Biochemist: The target is acetoin utilization protein AcuB from Gallaecimonas, possibly a single domain of it: MKVAQAMTTRVVHVYMDTALKEIGDIFAQRPFFHLPVLDEDNRFAGFVSLVDYQANTTPFLNTPAERNVDRELLKKPAHQVMTRQVPTLMPEQDLVSAAKLLLENHYSCLPVVDGDGQLLGVLSWKDVMRIGIAQAERLPADSFL

Our starting design is a 65-residue minibinder: SDDDLSEEEKKILRGGMALVKLFPPKNRRLVVEIVRNYIKMDALNVRIISKKLKKYIKKIREKEQ

The two are predicted to dock like this:
């Protein structure tokens, strides 16, 4: 069983020059924990976590106490705040081996890249569980007695 | 009753059991950690599901010997 069979292919991502303002807007719309960051050639460059974002902003943003210097933090590009040292997966990689790497990481997902490093998708615990749940639905109800 | 799992939690448990059957014998314990990381940390429900999966892994191992 391969990573390509389980991975999620429609992934919200940003670019290395994407400002924190846009990243904050994305986090506000959905409870994402990690955003893939791509370079100008669409190669995977890193992740911006919600923690990375919060560590590079202030509690005063979008409050009455907000100052001009607080807004300047939102101009930082993703590459200044992103986590770069992230293991990558290949679509032909064995799913069990990929699941081991998921458990060894600080993130809930890992990027899946091609031979050129371009982002093809992500693999999370949800993706692996989806395989198990789908398989269980194909089996008779008494298969697990 | 003795079975306090919701229908969704039973679906997750059966999904985990299916993964145990799909994984090589040496990697079946990995499924316990996958399920733990998938569900929210409701400590009671996580413990119940994890215990049932561990029992299932032991049962399958005994049948394969």
């Amino acid at each position: 069983m391969k990573v390509a069979q389980a991975m999620t292919t429609r992934v919200v991502h940003v670019y290395m020059d994407t400002a924190l303002k846009e990243i904050g807007d994305i986090f506000a719309q959905r409870p994402f924990f990690h955003l893939p960051v791509l370079d100008e050639d669409n190669r995977f460059a890193g992740f911006v976590s919600l923690v990375d974002y919060q560590a590079n902003t202030t509690p005063f943003l979008n409050t009455p106490a907000e100052r001009n210097v607080d807004r300047e933090l939102l101009k930082k590009p993703a590459h200044q705040v992103m986590t770069r040292q992230v293991p990558t997966l290949m679509p032909e990689q064995d799913l069990v081996s990929a699941a081991k790497l998921l458990l060894e990481n600080h993130y809930s997902c890992l990027p899946v890249v091609d031979g050129d490093g371009q982002l093809l998708g992500v693999l999370s615990w949800k993706d692996v569980m989806r395989i198990g749940i789908a398989q269980a639905e194909r089996l008779p109800a008494d298969s697990f007695l | 009753s003795d079975d306090d799992l919701s229908e969704e939690e039973k679906k997750i448990l059966r999904g985990g059991m299916a993964l145990v059957k799909l994984f090589p014998p040496k990697n079946r314990r990995l499924v316990v950690e996958i399920v733990r990381n998938y569900i929210k940390m409701d400590a009671l429900n996580v413990r119940i599901i994890s215990k049932k999966l561990k029992k299932y892994i032991k049962k399958i191992r005994e049948k394969e010997q």

How does it sit?

Structural biologist: Its first two helices lie against the target's helical residues V96 to L103 and W125 to E137. Helices 1 and 3 also meet the target's tail at F144 and L145. Every structure and outcome here is a computed prediction, with no laboratory measurement behind it.

Biochemist: The start is our reference, and each step substitutes binder residues. First come G15P and L22P in helix 1. G15 grazes target M129, G132, I133 and A136, while L22 rests on M1 and Q135. Could these boost binding?

Structural biologist: No, predicted binding falls sharply, and no reliable pose emerges. Proline lacks a backbone amide hydrogen, so two of them probably disrupt this helix.

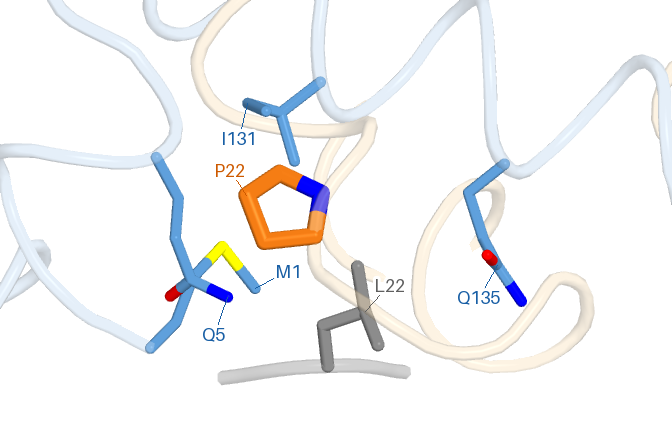
L22P overlaid on the reference pose near target M1 and Q135, with the old side chain gray, the new orange and target residues blue. In every panel, a dashed line is a polar contact in that particular model; the text goes by what most predictions agree on, which may be fewer bonds.

Biochemist: Helix 1's I12 brushes target M129, and helix 2's I34 contacts V128 and M129. Is I12F with I34V worth synthesizing?

Structural biologist: No, it is predicted to bind far worse and cannot be placed confidently. A bulky ring or a shortened side chain could each upset packing.

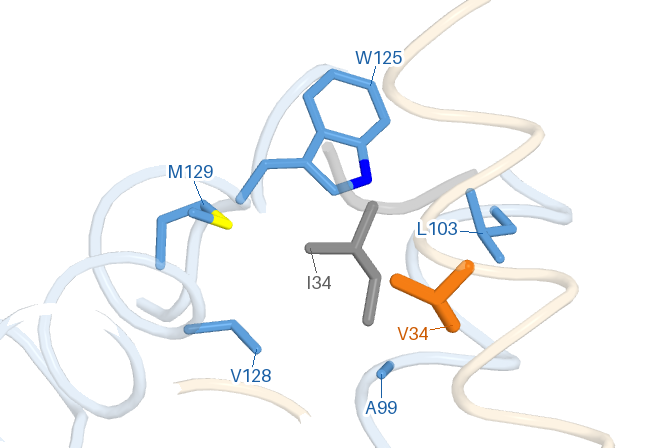
I34V overlaid on the reference pose near target W125, V128 and M129.

Biochemist: In helix 1, G16 skims target M129, and L19 lies against V128, M129 and G132. Would G16S with L19K outcompete the reference?

Structural biologist: No, it is expected to lose badly, again without a dependable pose. Lysine plausibly forces a charge into a hydrophobic patch, though serine may also crowd it.

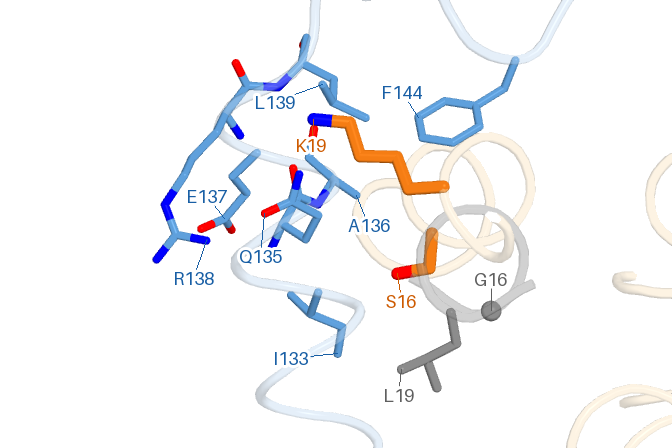
L19K and G16S overlaid on the reference pose, with target I133, Q135, A136 and F144.

Biochemist: G15 lies close to the target helix, and helix 3's K59 hydrogen-bonds to the target's L145 backbone. Could G15R with K59F strengthen binding?

Structural biologist: No, modelled binding drops steeply. R15 meets target M129 and I133, and F59 trades the hydrogen bond for contact with F144. Binder K11 loses I133 and its E137 salt bridge, and R14 loses F144, suggesting arginine's bulk displaces helix 1.

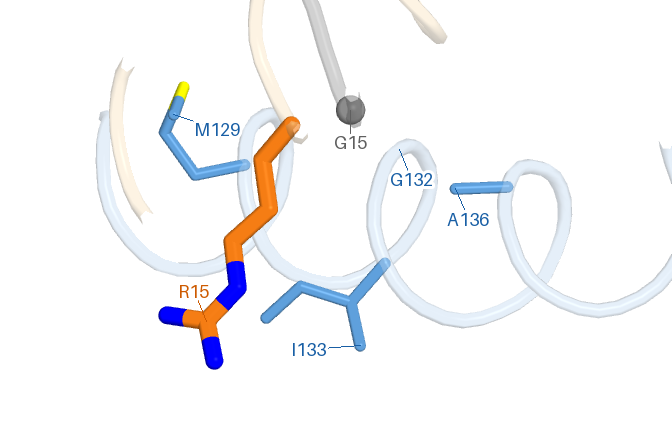
G15R beside target M129, G132, I133 and A136.

Biochemist: In helix 1, K11 touches target I133 and pairs with E137, while K21 leans on F144. Is K11R with K21Q worth making?

Structural biologist: Yes, predicted binding improves, and this becomes the reference. Both positions keep their partners, and binder F23 gains target M1. Neutral glutamine may suit the aromatic ring better, but the gain cannot be assigned to either substitution.

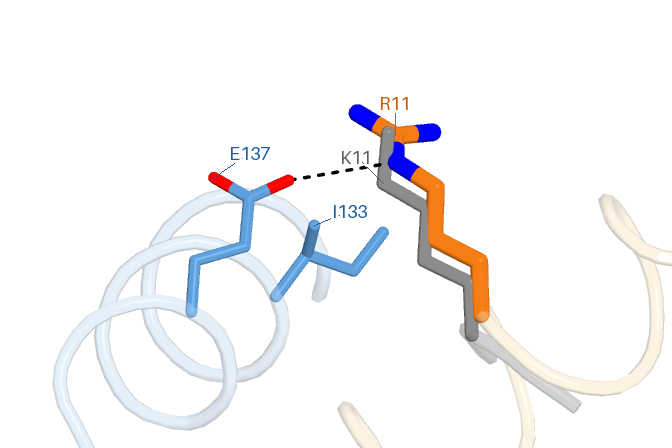
K11R beside target I133 and E137.

Biochemist: Helix 1's M17 contacts target F144, and K59 rests on L145 while bonding to its backbone. Would M17Q with K59R beat the reference?

Structural biologist: No, it is predicted to lose. Q17 retains F144, but binder A18 and Q21 lose it, and R59 gives up the hydrogen bond. The hold on the tail seems to loosen.

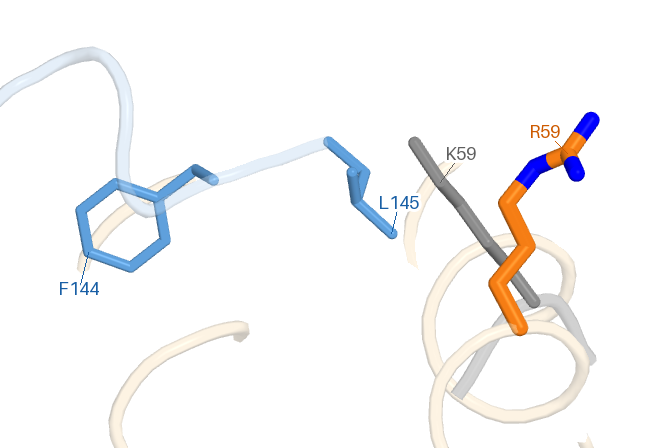
K59R near target F144 and L145.

Biochemist: Helix 2's L30 sits against target K100 and L103, while loop residue M41 has no lasting contact. Could L30A with M41Q boost binding?

Structural biologist: No, computed binding weakens. A30 hardly reaches L103, Q41 has no steady partner, and binder L22 and F23 lose target M1. Alanine is probably too short to cover this patch.

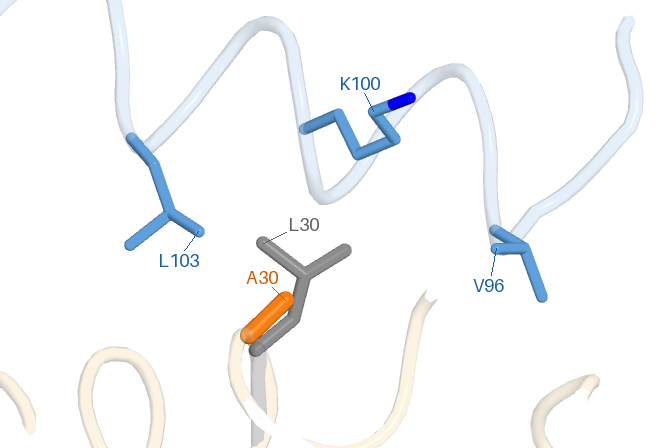
L30A near target V96, K100 and L103.

Biochemist: M17 touches target F144, and helix 2's N37 touches W125. Is M17V with N37L worth synthesizing?

Structural biologist: No, its predicted binding is much worse. Both keep their partners, and binder I34 and M41 gain contacts, but A18 loses target F144 and F23 loses M1. Valine's poor helix propensity might matter; the contacts alone don't explain so large a fall.

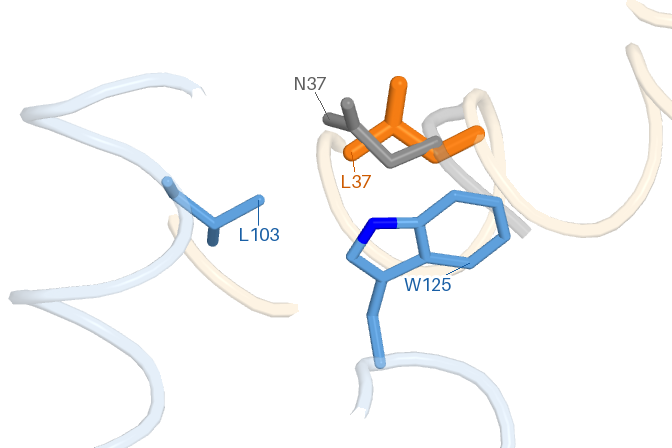
N37L near target L103 and W125.

Biochemist: L30 covers target K100 and L103, and I34 now touches W125, V128 and M129. Would L30G with I34T outcompete the reference?

Structural biologist: No, it is expected to lose heavily. G30 scarcely touches L103, T34 loses V128, and binder N27 loses V96. Both substitutions remove hydrophobic surface, and glycine may also loosen helix 2.

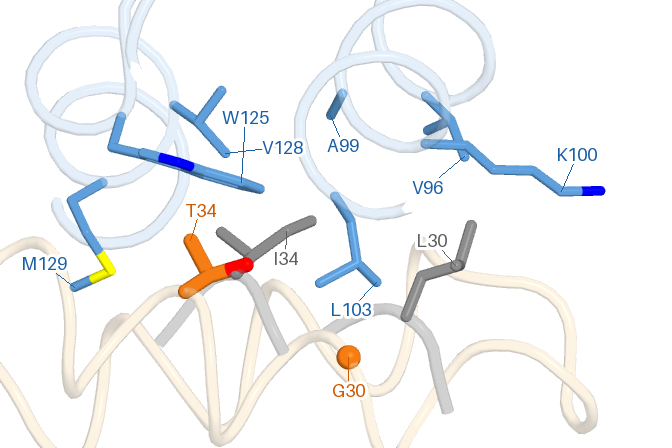
I34T and L30G near target K100, L103, W125, V128 and M129.

Biochemist: N27 rests on target V96, one helical turn from L30's contacts with K100 and L103. Could N27R with L30N improve binding?

Structural biologist: No, predicted binding declines. R27 keeps V96 but brings its positive charge near K100, while N30 retains only L103. Repulsion and poorer hydrophobic packing could both contribute.

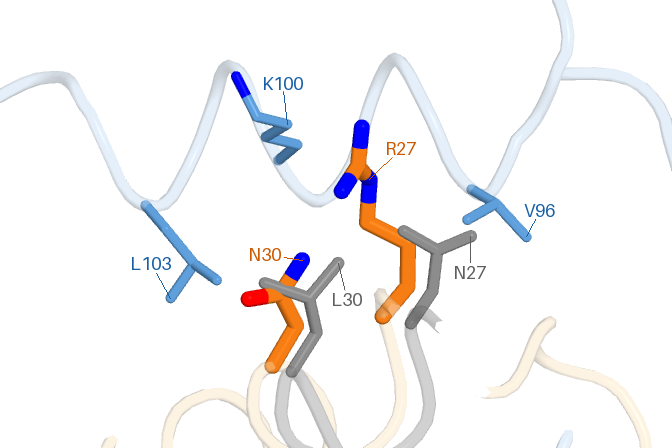
L30N and N27R near target V96, K100 and L103.

Biochemist: I34 meets target W125, V128 and M129, while loop residue A43 has no steady partner. Is I34V with A43G worth making?

Structural biologist: Yes, it is predicted to bind better and becomes the reference. V34 keeps all three contacts, G43 makes none, and binder L19 gains target I131. Valine may allow closer seating while staying hydrophobic, or glycine may relax the loop. This also makes I12F the likelier cause of the earlier loss with I34V, though the backgrounds differ.

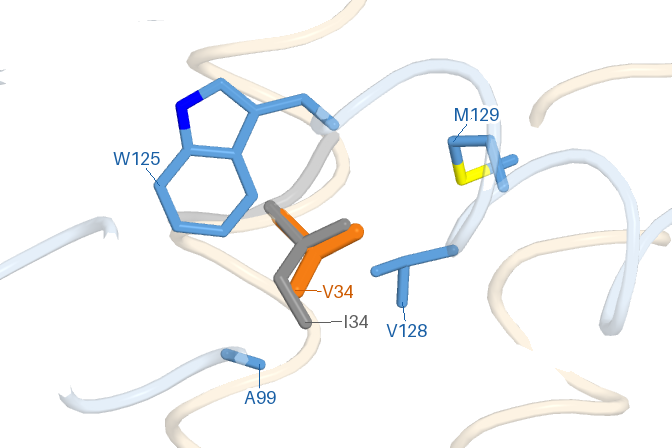
I34V among target A99, W125, V128 and M129.

Biochemist: In helix 3, Y56 lies on target F144, and K59 holds L145. Would Y56R with K59R beat the reference?

Structural biologist: No, it is expected to lose. R56 only brushes the tail, and R59 has no stable contact. Losing both the aromatic packing and the backbone bond is the likely cost.

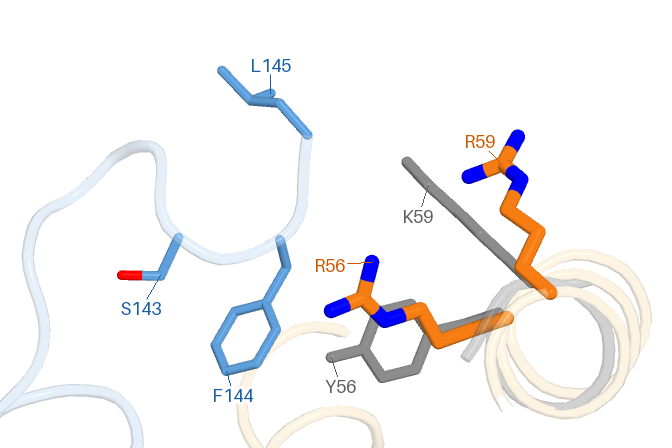
Y56R and K59R near target S143, F144 and L145.

Biochemist: M41 now touches target F33, while helix 3's I48 has no regular partner. Could M41E with I48A boost binding?

Structural biologist: No, predicted binding stays about level, so the reference stands. Neither new residue holds the target, suggesting the F33 contact is dispensable.

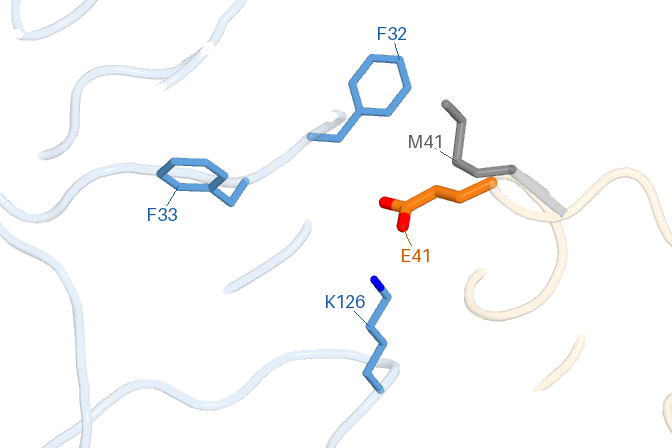
M41E near target F32, F33 and K126.

Biochemist: L22 contacts target M1 and Q135, and L30 now meets A99 and K100. Is L22Q with L30M worth synthesizing?

Structural biologist: No, modelled binding is worse. Q22 keeps its partners, M30 adds L103 and binder P24 reaches V96, but L19 loses I131. Polar glutamine or flexible methionine may fit less snugly than leucine, despite the added contacts.

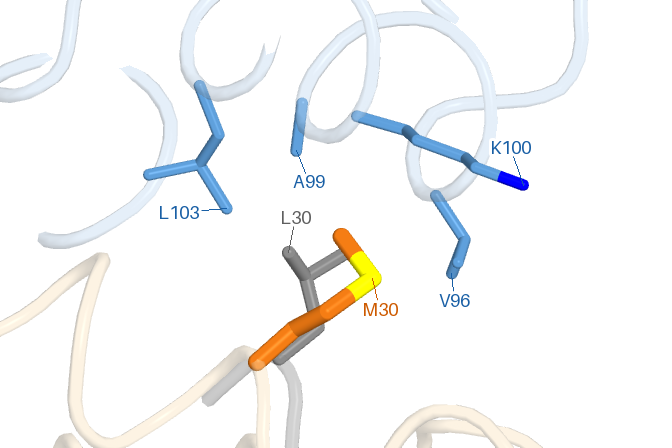
L30M near target V96, A99, K100 and L103.

Biochemist: R11 now touches only target I133, and helix 2's R29 has no steady contact. Would R11K with R29Q outcompete the reference?

Structural biologist: Probably not; the predictions are evenly matched, and we keep the reference. K11 retains I133, and Q29 has no partner. Either long basic side chain seems to serve at position 11.

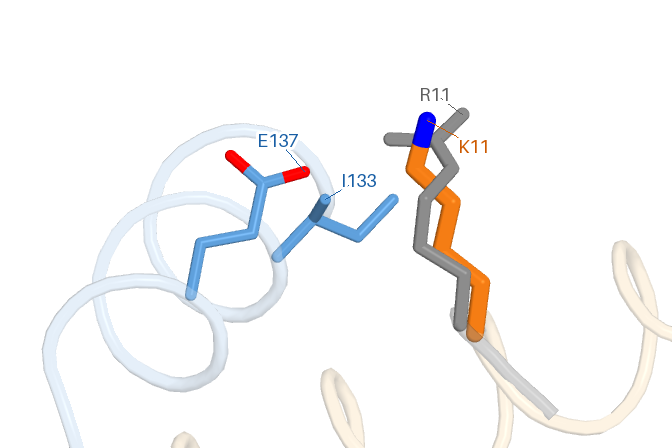
R11K beside target I133 and E137.

Biochemist: I12 grazes target M129, and helix 2's Y38 lies against K126 and M129. Could I12V with Y38Q strengthen binding?

Structural biologist: No, predicted binding falls. V12 contacts M129 more fully, but Q38 loses K126, binder L19 loses I131, and F23 loses M1. Tyrosine's broad ring probably covers this surface better than glutamine.

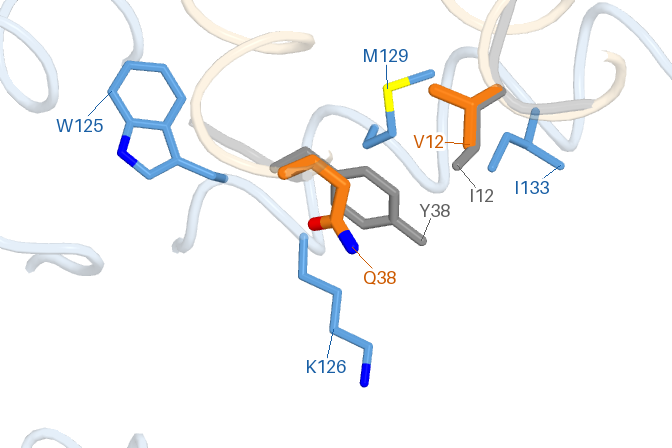
Y38Q and I12V near target W125, K126, M129 and I133.

Biochemist: L22 rests on target M1 and Q135, and L30 on A99 and K100. Is L22S with L30Y worth making?

Structural biologist: No, it is expected to bind worse. S22 only skims Q135, and Y30 swaps A99 for L103. Binder A18, L19 and F23 also shed contacts. Serine may leave a gap, and tyrosine may fit awkwardly.

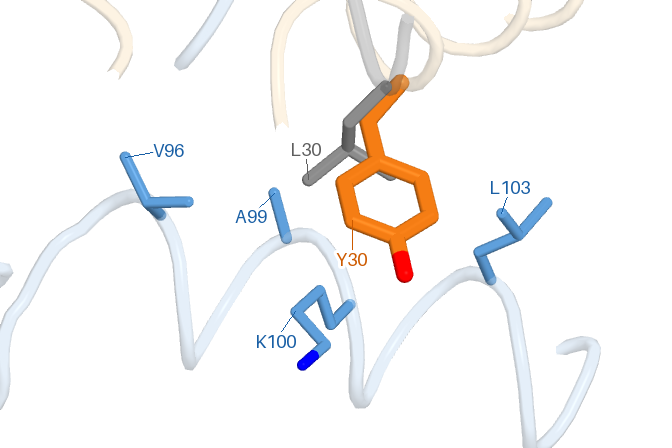
L30Y near target V96, A99, K100 and L103.

Biochemist: Which design comes out best?

Structural biologist: The one carrying K11R, K21Q, I34V and A43G, with a confidently modelled interface and better predicted binding than the start: SDDDLSEEEKRILRGGMALVQLFPPKNRRLVVEVVRNYIKMDGLNVRIISKKLKKYIKKIREKEQ

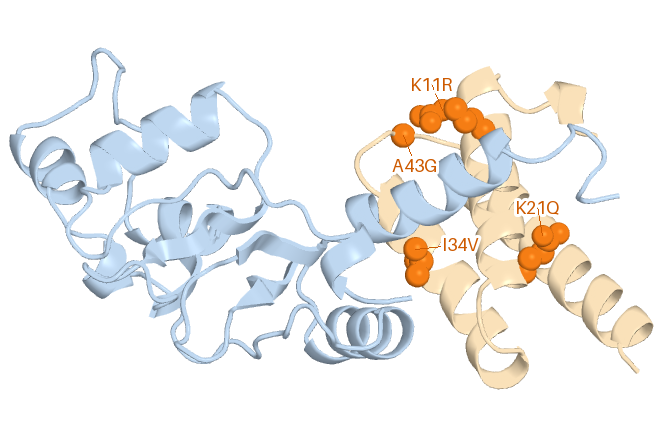
The final complex, with the target pale blue, the binder pale orange and the side chains at K11R, K21Q, I34V and A43G as orange spheres.

Biochemist: What does this target want from a binder?

Structural biologist: Substitutions came in pairs, so individual preferences are inferred. The predictions favor hydrophobic binder residues L19, V34 and Y38 around target M129, with small A18 and G15 where helix 1 runs close. They favor leucine at binder positions 22 and 30, facing target M1 and Q135, and A99 and K100, respectively. The target's tail appears best held by binder M17, Q21 and aromatic Y56 around F144, with K59 bonding to the L145 backbone. Binder position 11 accepts lysine or arginine, and positions 29, 41 and 48 look tolerant.

They disfavor proline in helix 1, bulky residues at binder positions 12 and 15, polar replacements in the hydrophobic patches, and positive charge beside target K100.